Scientist: How does a helical minibinder grip a surface made largely of loops, where greasy side chains lie among charges and backbone groups that need polar partners? The target is a DUF1801 domain-containing protein from Planctomycetia.

The target sequence is: MPTHKFLLLPENEGDYAAYAQHVSDPRALKVSDDLIRYMLDTLNWIPSINPANQAAWNGYGLNYYGPTVINKTGAPKAARIFLMWGSLFQEGPDKIELTGSYQWLEGAPESSGQYEKITMPRESIAKTILDLAELAEGAISGEFYLLHVGI

The starting binder is: MSLLEAINRQLAGLVGFFVRMKTRVYLAMFGADLPAQIKALLIEKGYEFADHQVERFKRRYGLSDKDVERFKELMHALVDYLIEVEIEEFRRAQ

Backbone model:
């Protein structure tokens, strides 16, 4: 299962070069790509930095295949968004079914296409996202920043 | 085109896109002379993504264990090949 990885690191006055040492850090919170994709549009509302290419970055969202920094500028909104998702998933059944991407095989009948269904235990989803909200809260003061490493 | 051929083509498209994008990210982060441990991580991520896609297709189309094994072998070879292609292209663009 491809995962996104999230980790708090000490703030260094806007110098994020240390991110490169953490591209496979075992301490990171792992969040399934299926879950990130489900929430993705709302994550694009979060102010962020691409530490590998700050000049070309549009200032918002996750760098899907690379690193993202969420510092004190974006951390309050990130924490609120993750908390809202975690709280929403708590309302689900014991096993939550999410609608994923549309899948259609080229050359197959048009009617053979369907949306991928992703089934995960409610407790697993909710705990993961609420833990992610806690990480984002840790970046609000500016003593730490939240590093995201994409799939 | 047969079902297995159509599946192979779509798997190659998905895996190929992932590997090209991820390799370009790592090249931007570490330069053309990727450290050995970083290149190993890139290969591992490529295989992991490929295996995941093959397992999705197994569930969707009811693939046999033999076909799944063959698709994983093919996609792993594609991962290996495309990483080297992307590194070479990056070096030429310098």
């Amino acid at each position: 299962m491809p995962t996104h990885k999230f980790l708090l690191l000490p703030e260094n006055e806007g110098d994020y070069a240390a991110y490169a040492q953490h591209v496979s850090d075992p301490r990171a919170l792992k969040v399934s790509d299926d879950l990130i994709r489900y929430m993705l549009d709302t994550l694009n509302w979060i102010p962020s930095i691409n530490p590998a290419n700050q000049a070309a970055w549009n200032g918002y969202g996750l760098n899907y295949y690379g690193p993202t920094v969420i510092n004190k500028t974006g951390a309050p909104k990130a924490a609120r968004i993750f908390l809202m998702w975690g709280s929403l998933f708590q309302e689900g059944p014991d096993k939550i079914e999410l609608t994923g991407s549309y899948q259609w095989l080229e050359g197959a009948p048009e009617s053979s296409g369907q949306y991928e269904k992703i089934t995960m235990p409610r407790e697993s989803i909710a705990k993961t996202i609420l833990d992610l909200a806690e990480l984002a809260e840790g970046a609000i003061s500016g003593e730490f920043y939240l590093l995201h490493v994409g799939i | 085109m047969s079902l297995l051929e159509a599946i192979n083509r779509q798997l190659a498209g998905l895996v190929g896109f992932f590997v090209r994008m991820k390799t370009r990210v790592y090249l931007a982060m570490f330069g053309a002379d990727l450290p050995a441990q970083i290149k190993a991580l890139l290969i591992e991520k490529g295989y992991e993504f490929a295996d995941h896609q093959v397992e999705r297709f197994k569930r969707r189309y009811g693939l046999s264990d033999k076909d799944v094994e063959r698709f994983k072998e093919l996609m792993h070879a594609l991962v290996d090949y495309l990483i080297e292609v992307e590194i070479e292209e990056f070096r030429r663009a310098q």

Colleague: The binder's first helix lies across target L105, Y65 and I151 and reaches Y19. Its second helix meets the target's N-terminus and the region around Q114 and E116. All structures and effects here are computed predictions, not measurements. Each variant is compared with the template, meaning the best design so far.

Scientist: What does Y61->T, in the binder's second helix, do to complex formation?

Colleague: It is predicted to leave it about the same. Y61 rests on target L105, while threonine finds no lasting partner. Binder F57 now meets L105, E48 reaches target M1, and R60 trades a hydrogen bond to the target's S112 backbone for one to Q103. These shifts may offset the missing ring. The template keeps Y61.

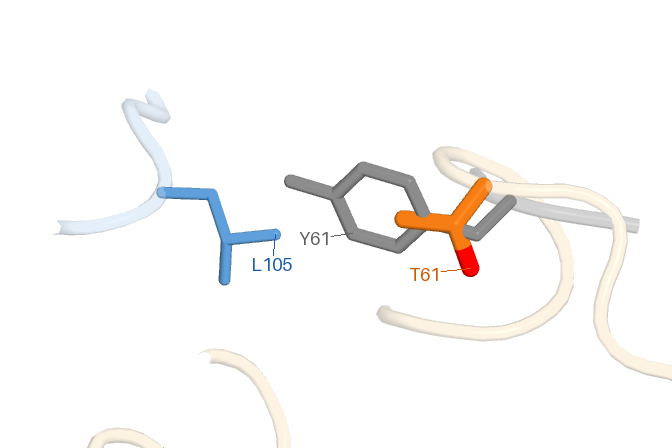
Y61->T beside target L105, with the old side chain gray, the new one orange and target residues blue. Only one of the repeated predictions is pictured each time, with dashes for its possible hydrogen bonds; the discussion ignores those that don't recur across predictions.

Scientist: Is there any binding benefit from H52->Y, in the same helix?

Colleague: Yes, a predicted benefit. Both rings lie against target M1 and P2, but the larger tyrosine may cover them better. Binder V25 also gains contact with target G66, and R56 a hydrogen bond to target Q103, so the benefit may not be purely local. Y52 joins the template.

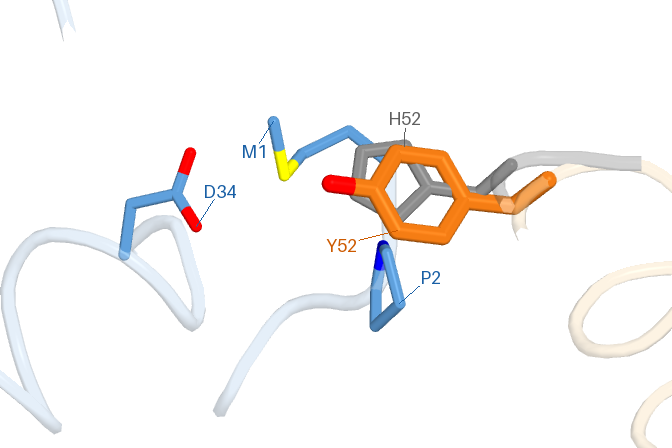
H52->Y with target M1, P2 and D34.

Scientist: Is Y52->L harmful or helpful to the complex?

Colleague: Harmful, in the prediction. Leucine touches the same target residues, M1 and P2, so the contacts alone don't explain it. Aromatic faces often stack well on proline, and a broad ring may suit this spot better than either branched leucine or the smaller histidine. Y52 stays.

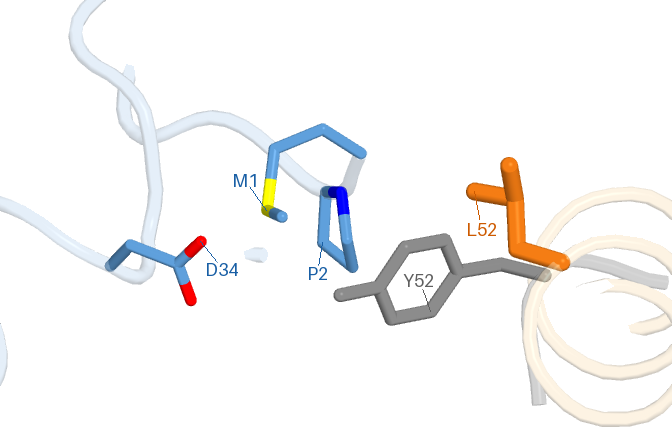
Y52->L with target M1, P2 and D34.

Scientist: Does F17->H, in the first helix, impair binding?

Colleague: No, it is predicted to improve it. Phenylalanine can only lean against target Y65. Histidine preserves that contact and adds a hydrogen bond to the same residue. The likely advantage is a ring that also offers the tyrosine a polar partner. H17 is carried forward.

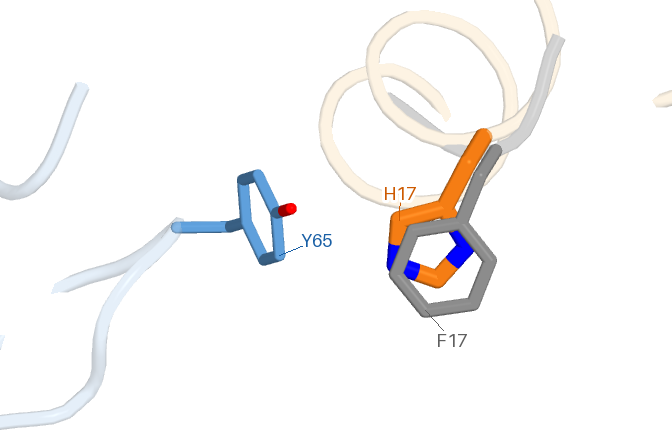
F17->H next to target Y65.

Scientist: Does V25->P hurt binding?

Colleague: Yes, badly, according to the model. Valine sits against target Y65 and G66, whereas proline keeps only G66. Binder H17 loses its hydrogen bond to Y65, and binder M29 and F49 lose target V23 and P2, respectively. Proline lacks the backbone NH that a helix relies on, so it probably distorts the first helix. The template is unchanged.

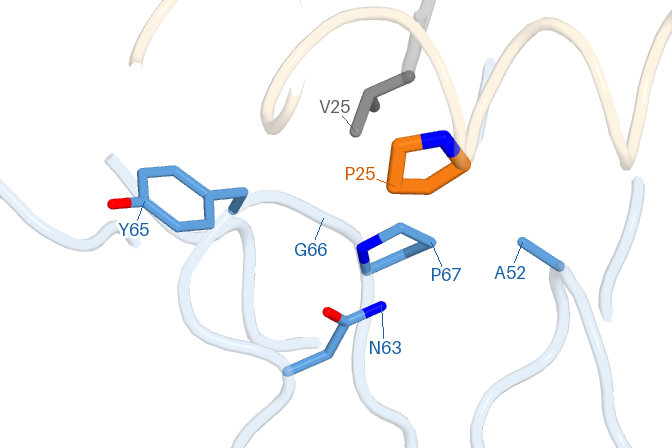
V25->P with target A52, N63, Y65, G66 and P67.

Scientist: Does the K45->L variant gain or lose affinity against the template?

Colleague: It gains predicted affinity. K45, in the second helix, puts a positive charge near target K5. Leucine has no persistent contact with the target, so the gain plausibly comes from removing repulsion. L45 enters the template.

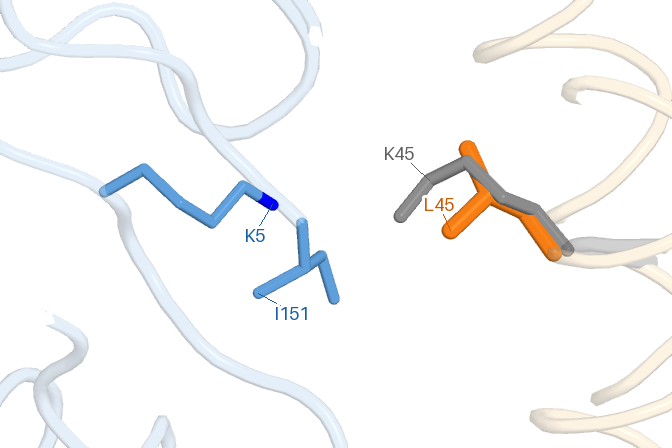
K45->L with target K5 and I151.

Scientist: What happens to complex formation with Y26->G?

Colleague: It is predicted to be strongly disfavoured. Y26, in the first helix, only grazes target V23, and glycine touches nothing. Although binder K22 gains packing against target Y65, it loses its bond to the G150 backbone, and binder F30 and L41 come away from target A20 and S24. Perhaps the ring braces its neighbours, or flexible glycine weakens the helix. Y26 remains.

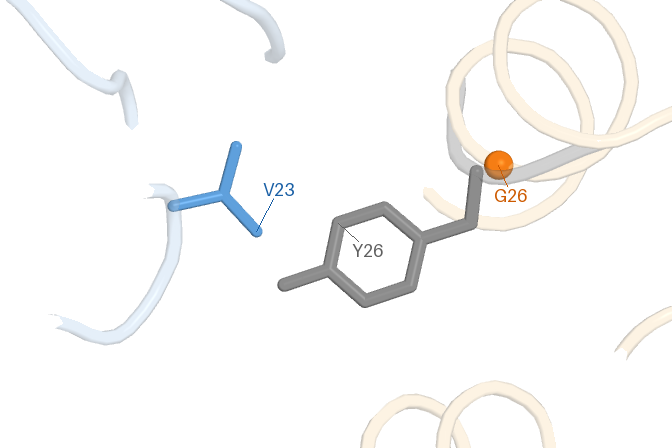
Y26->G near target V23.

Scientist: Does F57->Y bring any binding benefit?

Colleague: No benefit and no harm are predicted. F57, in the second helix, just brushes target L105, and tyrosine makes no stable contact. The added hydroxyl seems to find nothing to bond with on the target. The template keeps F57.

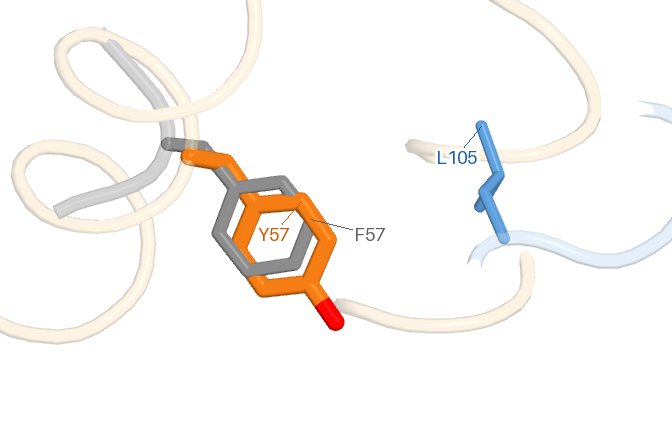
F57->Y near target L105.

Scientist: Is K22->Q helpful or harmful?

Colleague: Very harmful, by the prediction. From the first helix, lysine hydrogen-bonds to the backbone of target Y65, G150 and I151. Glutamine retains only the bond and packing with I151, and a new contact between binder Y26 and target V23 doesn't compensate. Lysine's reach and charged tip seem suited to gathering backbone oxygens, which a shorter, neutral amide does less well. K22 stays.

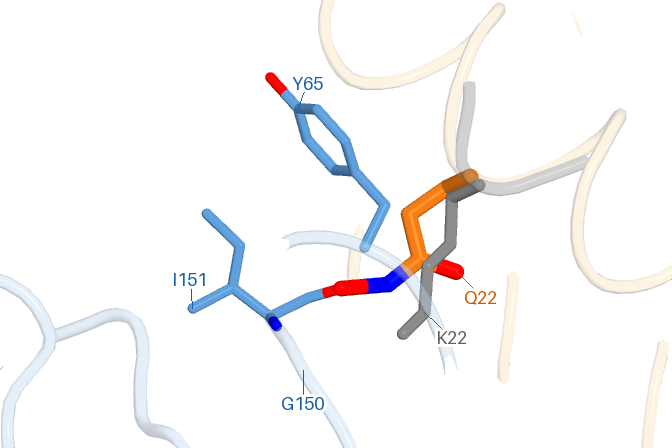
K22->Q with target Y65, G150 and I151.

Scientist: Does V25->A impair binding?

Colleague: No, modelled binding improves. Alanine gives up valine's contact with target G66 but holds on to Y65, and binder K22 now nestles against Y65 too. A smaller side chain may let the helix settle closer, and alanine favours helices more than valine or proline does. A25 goes into the template.

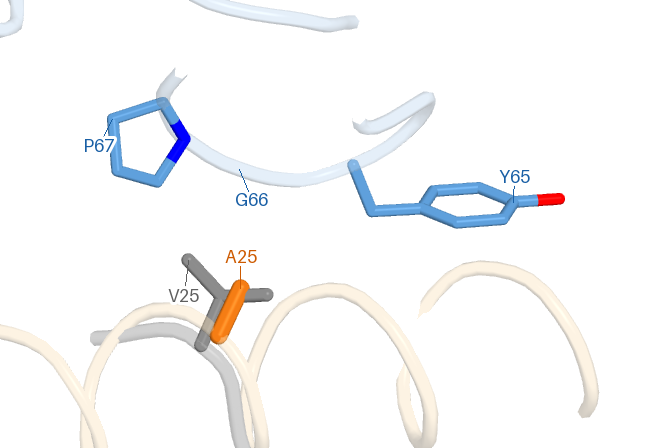
V25->A with target Y65, G66 and P67.

Scientist: Does F57->M hurt binding?

Colleague: No, predicted binding is essentially unchanged. In this template, neither side chain holds a contact with the target. With tyrosine also tolerated, the position appears to contribute little directly. F57 is retained.

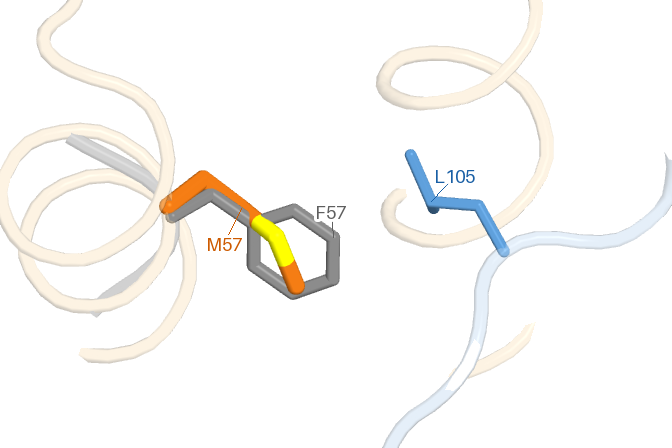
F57->M near target L105.

Scientist: Does the A25->W variant gain or lose affinity?

Colleague: It loses a great deal of predicted affinity. Alanine touches just target Y65, while tryptophan spreads over A52, N63, Y65, G66 and P67. Binder H17 gains packing on Y65, but M29 and F30 lose target P67 and V23, respectively. The bulky ring probably wedges the helix away, so touching more residues need not mean fitting better. A25 stays.

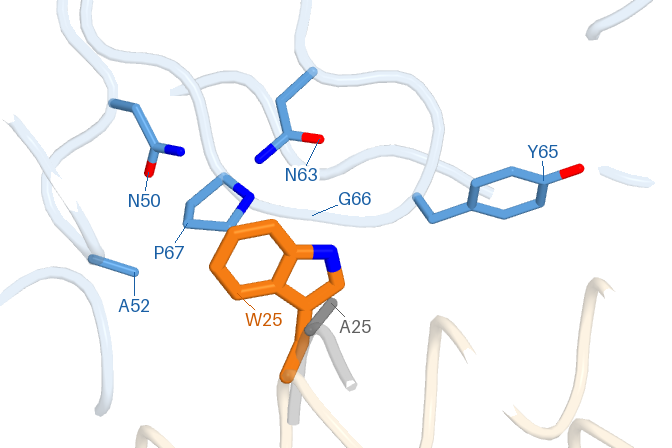
A25->W with target N50, A52, N63, Y65, G66 and P67.

Scientist: How does M21->I affect complex formation?

Colleague: It is predicted to disfavour it strongly. Both side chains lie against target Y65 from the first helix, but with isoleucine, binder H17 loses its hydrogen bond to Y65 and A25 its contact there. Binder R9's salt bridge to target E106 also goes, although Y52 gains a hydrogen bond to target D34. Flexible methionine may mould around the ring in a way that isoleucine, branched near the backbone, cannot. M21 remains.

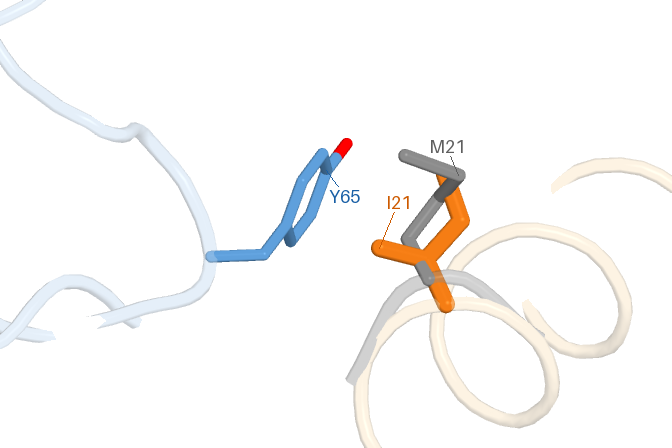
M21->I against target Y65.

Scientist: Is there a binding benefit from F18->H?

Colleague: None. It's a large predicted liability. Histidine still touches target Y65 and I151, as phenylalanine does, but binder H17 loses its bond to Y65 and binder I7 leaves target L105. Unlike at neighbouring position 17, this histidine adds no hydrogen bond to the target, so it may put polar atoms where a greasy ring fits better. The template keeps F18.

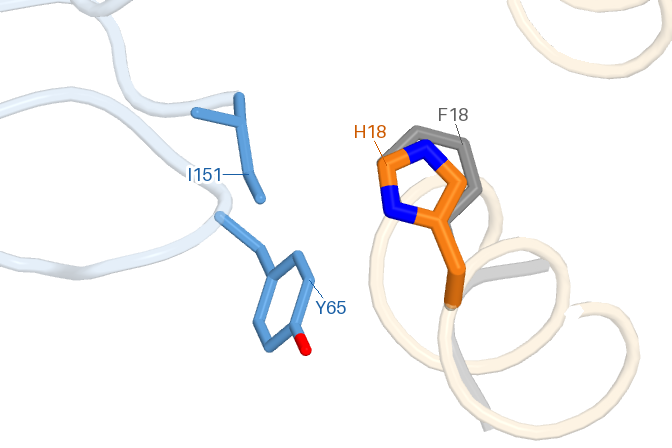
F18->H with target Y65 and I151.

Scientist: Is M29->V harmful or helpful?

Colleague: Harmful, as modelled. From the far end of the first helix, methionine spans target Y19, V23 and P67. Valine keeps Y19 and P67 but exchanges V23 for A20. The shorter, stiffer side chain probably fills this hydrophobic patch less well. M29 stays.

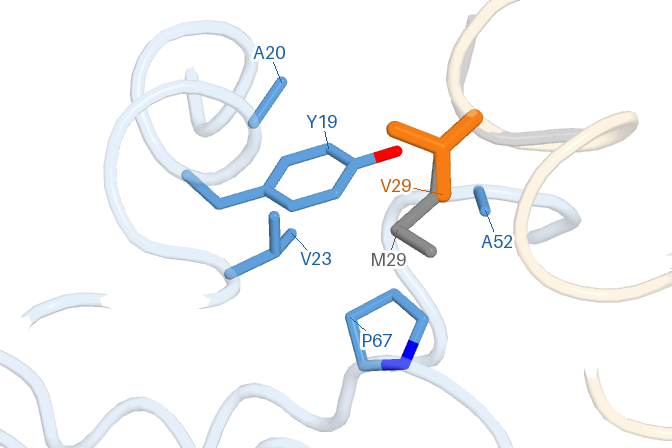
M29->V with target Y19, A20, V23, A52 and P67.

Scientist: Does F30->Y, the next position along, impair binding?

Colleague: Yes, predicted binding is severely impaired. Phenylalanine covers target A20 and V23. Tyrosine stays on A20 and hydrogen-bonds to its backbone, but loses V23. Accommodating the hydroxyl may pull the ring off its nonpolar seat, at a cost the new bond doesn't repay. F30 remains.

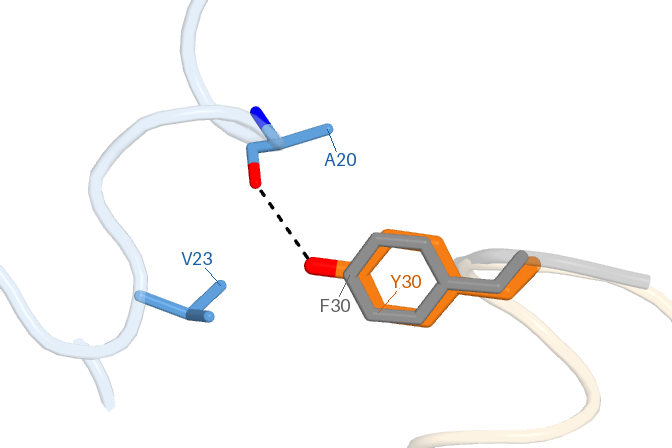
F30->Y with target A20 and V23.

Scientist: Does M1->Y, at the binder's own N-terminus, hurt binding?

Colleague: No, binding is expected to stay about the same. The methionine only skims target E106. Tyrosine settles against target G107 and A108, while binder R9 loses its salt bridge to E106. The gain and loss may cancel. The template keeps its methionine.

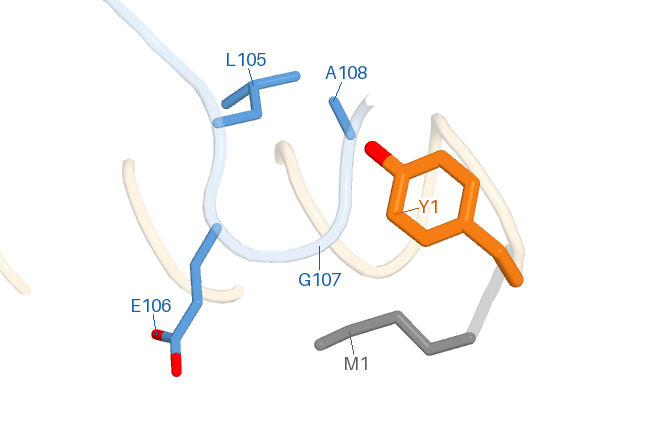
Binder M1->Y with target L105, E106, G107 and A108.

Scientist: Does the F30->G variant gain or lose affinity?

Colleague: Predicted affinity falls sharply. Glycine loses both target A20 and V23, and binder A25 and M29 lose target Y65 and P67, respectively. New packing of binder H17 on target Y65, and of R56 on target E116, doesn't make up for it. Together with the tyrosine variant, this suggests the site needs a nonpolar side chain that reaches V23. F30 stays.

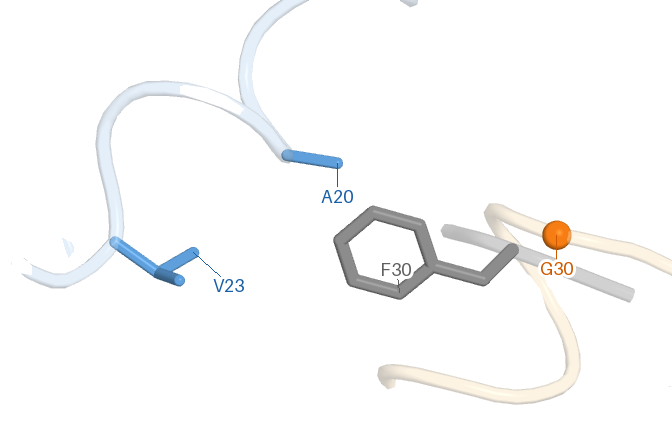
F30->G with target A20 and V23.

Scientist: Which design is best overall?

Colleague: The one carrying F17->H/V25->A/K45->L/H52->Y. It is predicted to bind far better than the starting binder, and its interface is modelled with confidence.

Its sequence is: MSLLEAINRQLAGLVGHFVRMKTRAYLAMFGADLPAQIKALLIELGYEFADYQVERFKRRYGLSDKDVERFKELMHALVDYLIEVEIEEFRRAQ

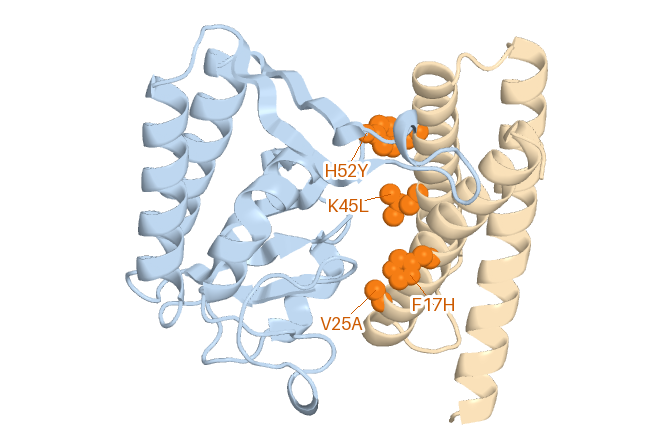
The final complex, with the target pale blue, the binder pale orange and the side chains that differ from the start as orange spheres.

Scientist: So what does this target want from a binder?

Colleague: The predictions favour a first helix fitted closely around target Y65. On the binder, that means a hydrogen-bonding histidine at 17, a nonpolar ring at 18, flexible methionine at 21 and small alanine at 25, with lysine at 22 bonding to the target backbone at Y65, G150 and I151. Binder M29 and F30 cover the hydrophobic patch formed by target Y19, A20, V23 and P67, and Y26 seems to support them despite little direct contact.

In the second helix, the predictions favour tyrosine at 52 over target M1 and P2, and uncharged leucine at 45 near target K5. Binder R9 and R56 form salt bridges to target E106 and E116, and A6, I7 and Q10 meet target L105, though no variant substitutes those residues. Binder positions 1, 57 and 61 tolerate the substitutions tried.

The changes to avoid, on these predictions, are proline or bulk at 25, glycine at 26 or 30, branching near the backbone at 21 or 29, a shorter neutral side chain at 22, leucine at 52, and extra polarity at 18 or 30, even where it adds a hydrogen bond.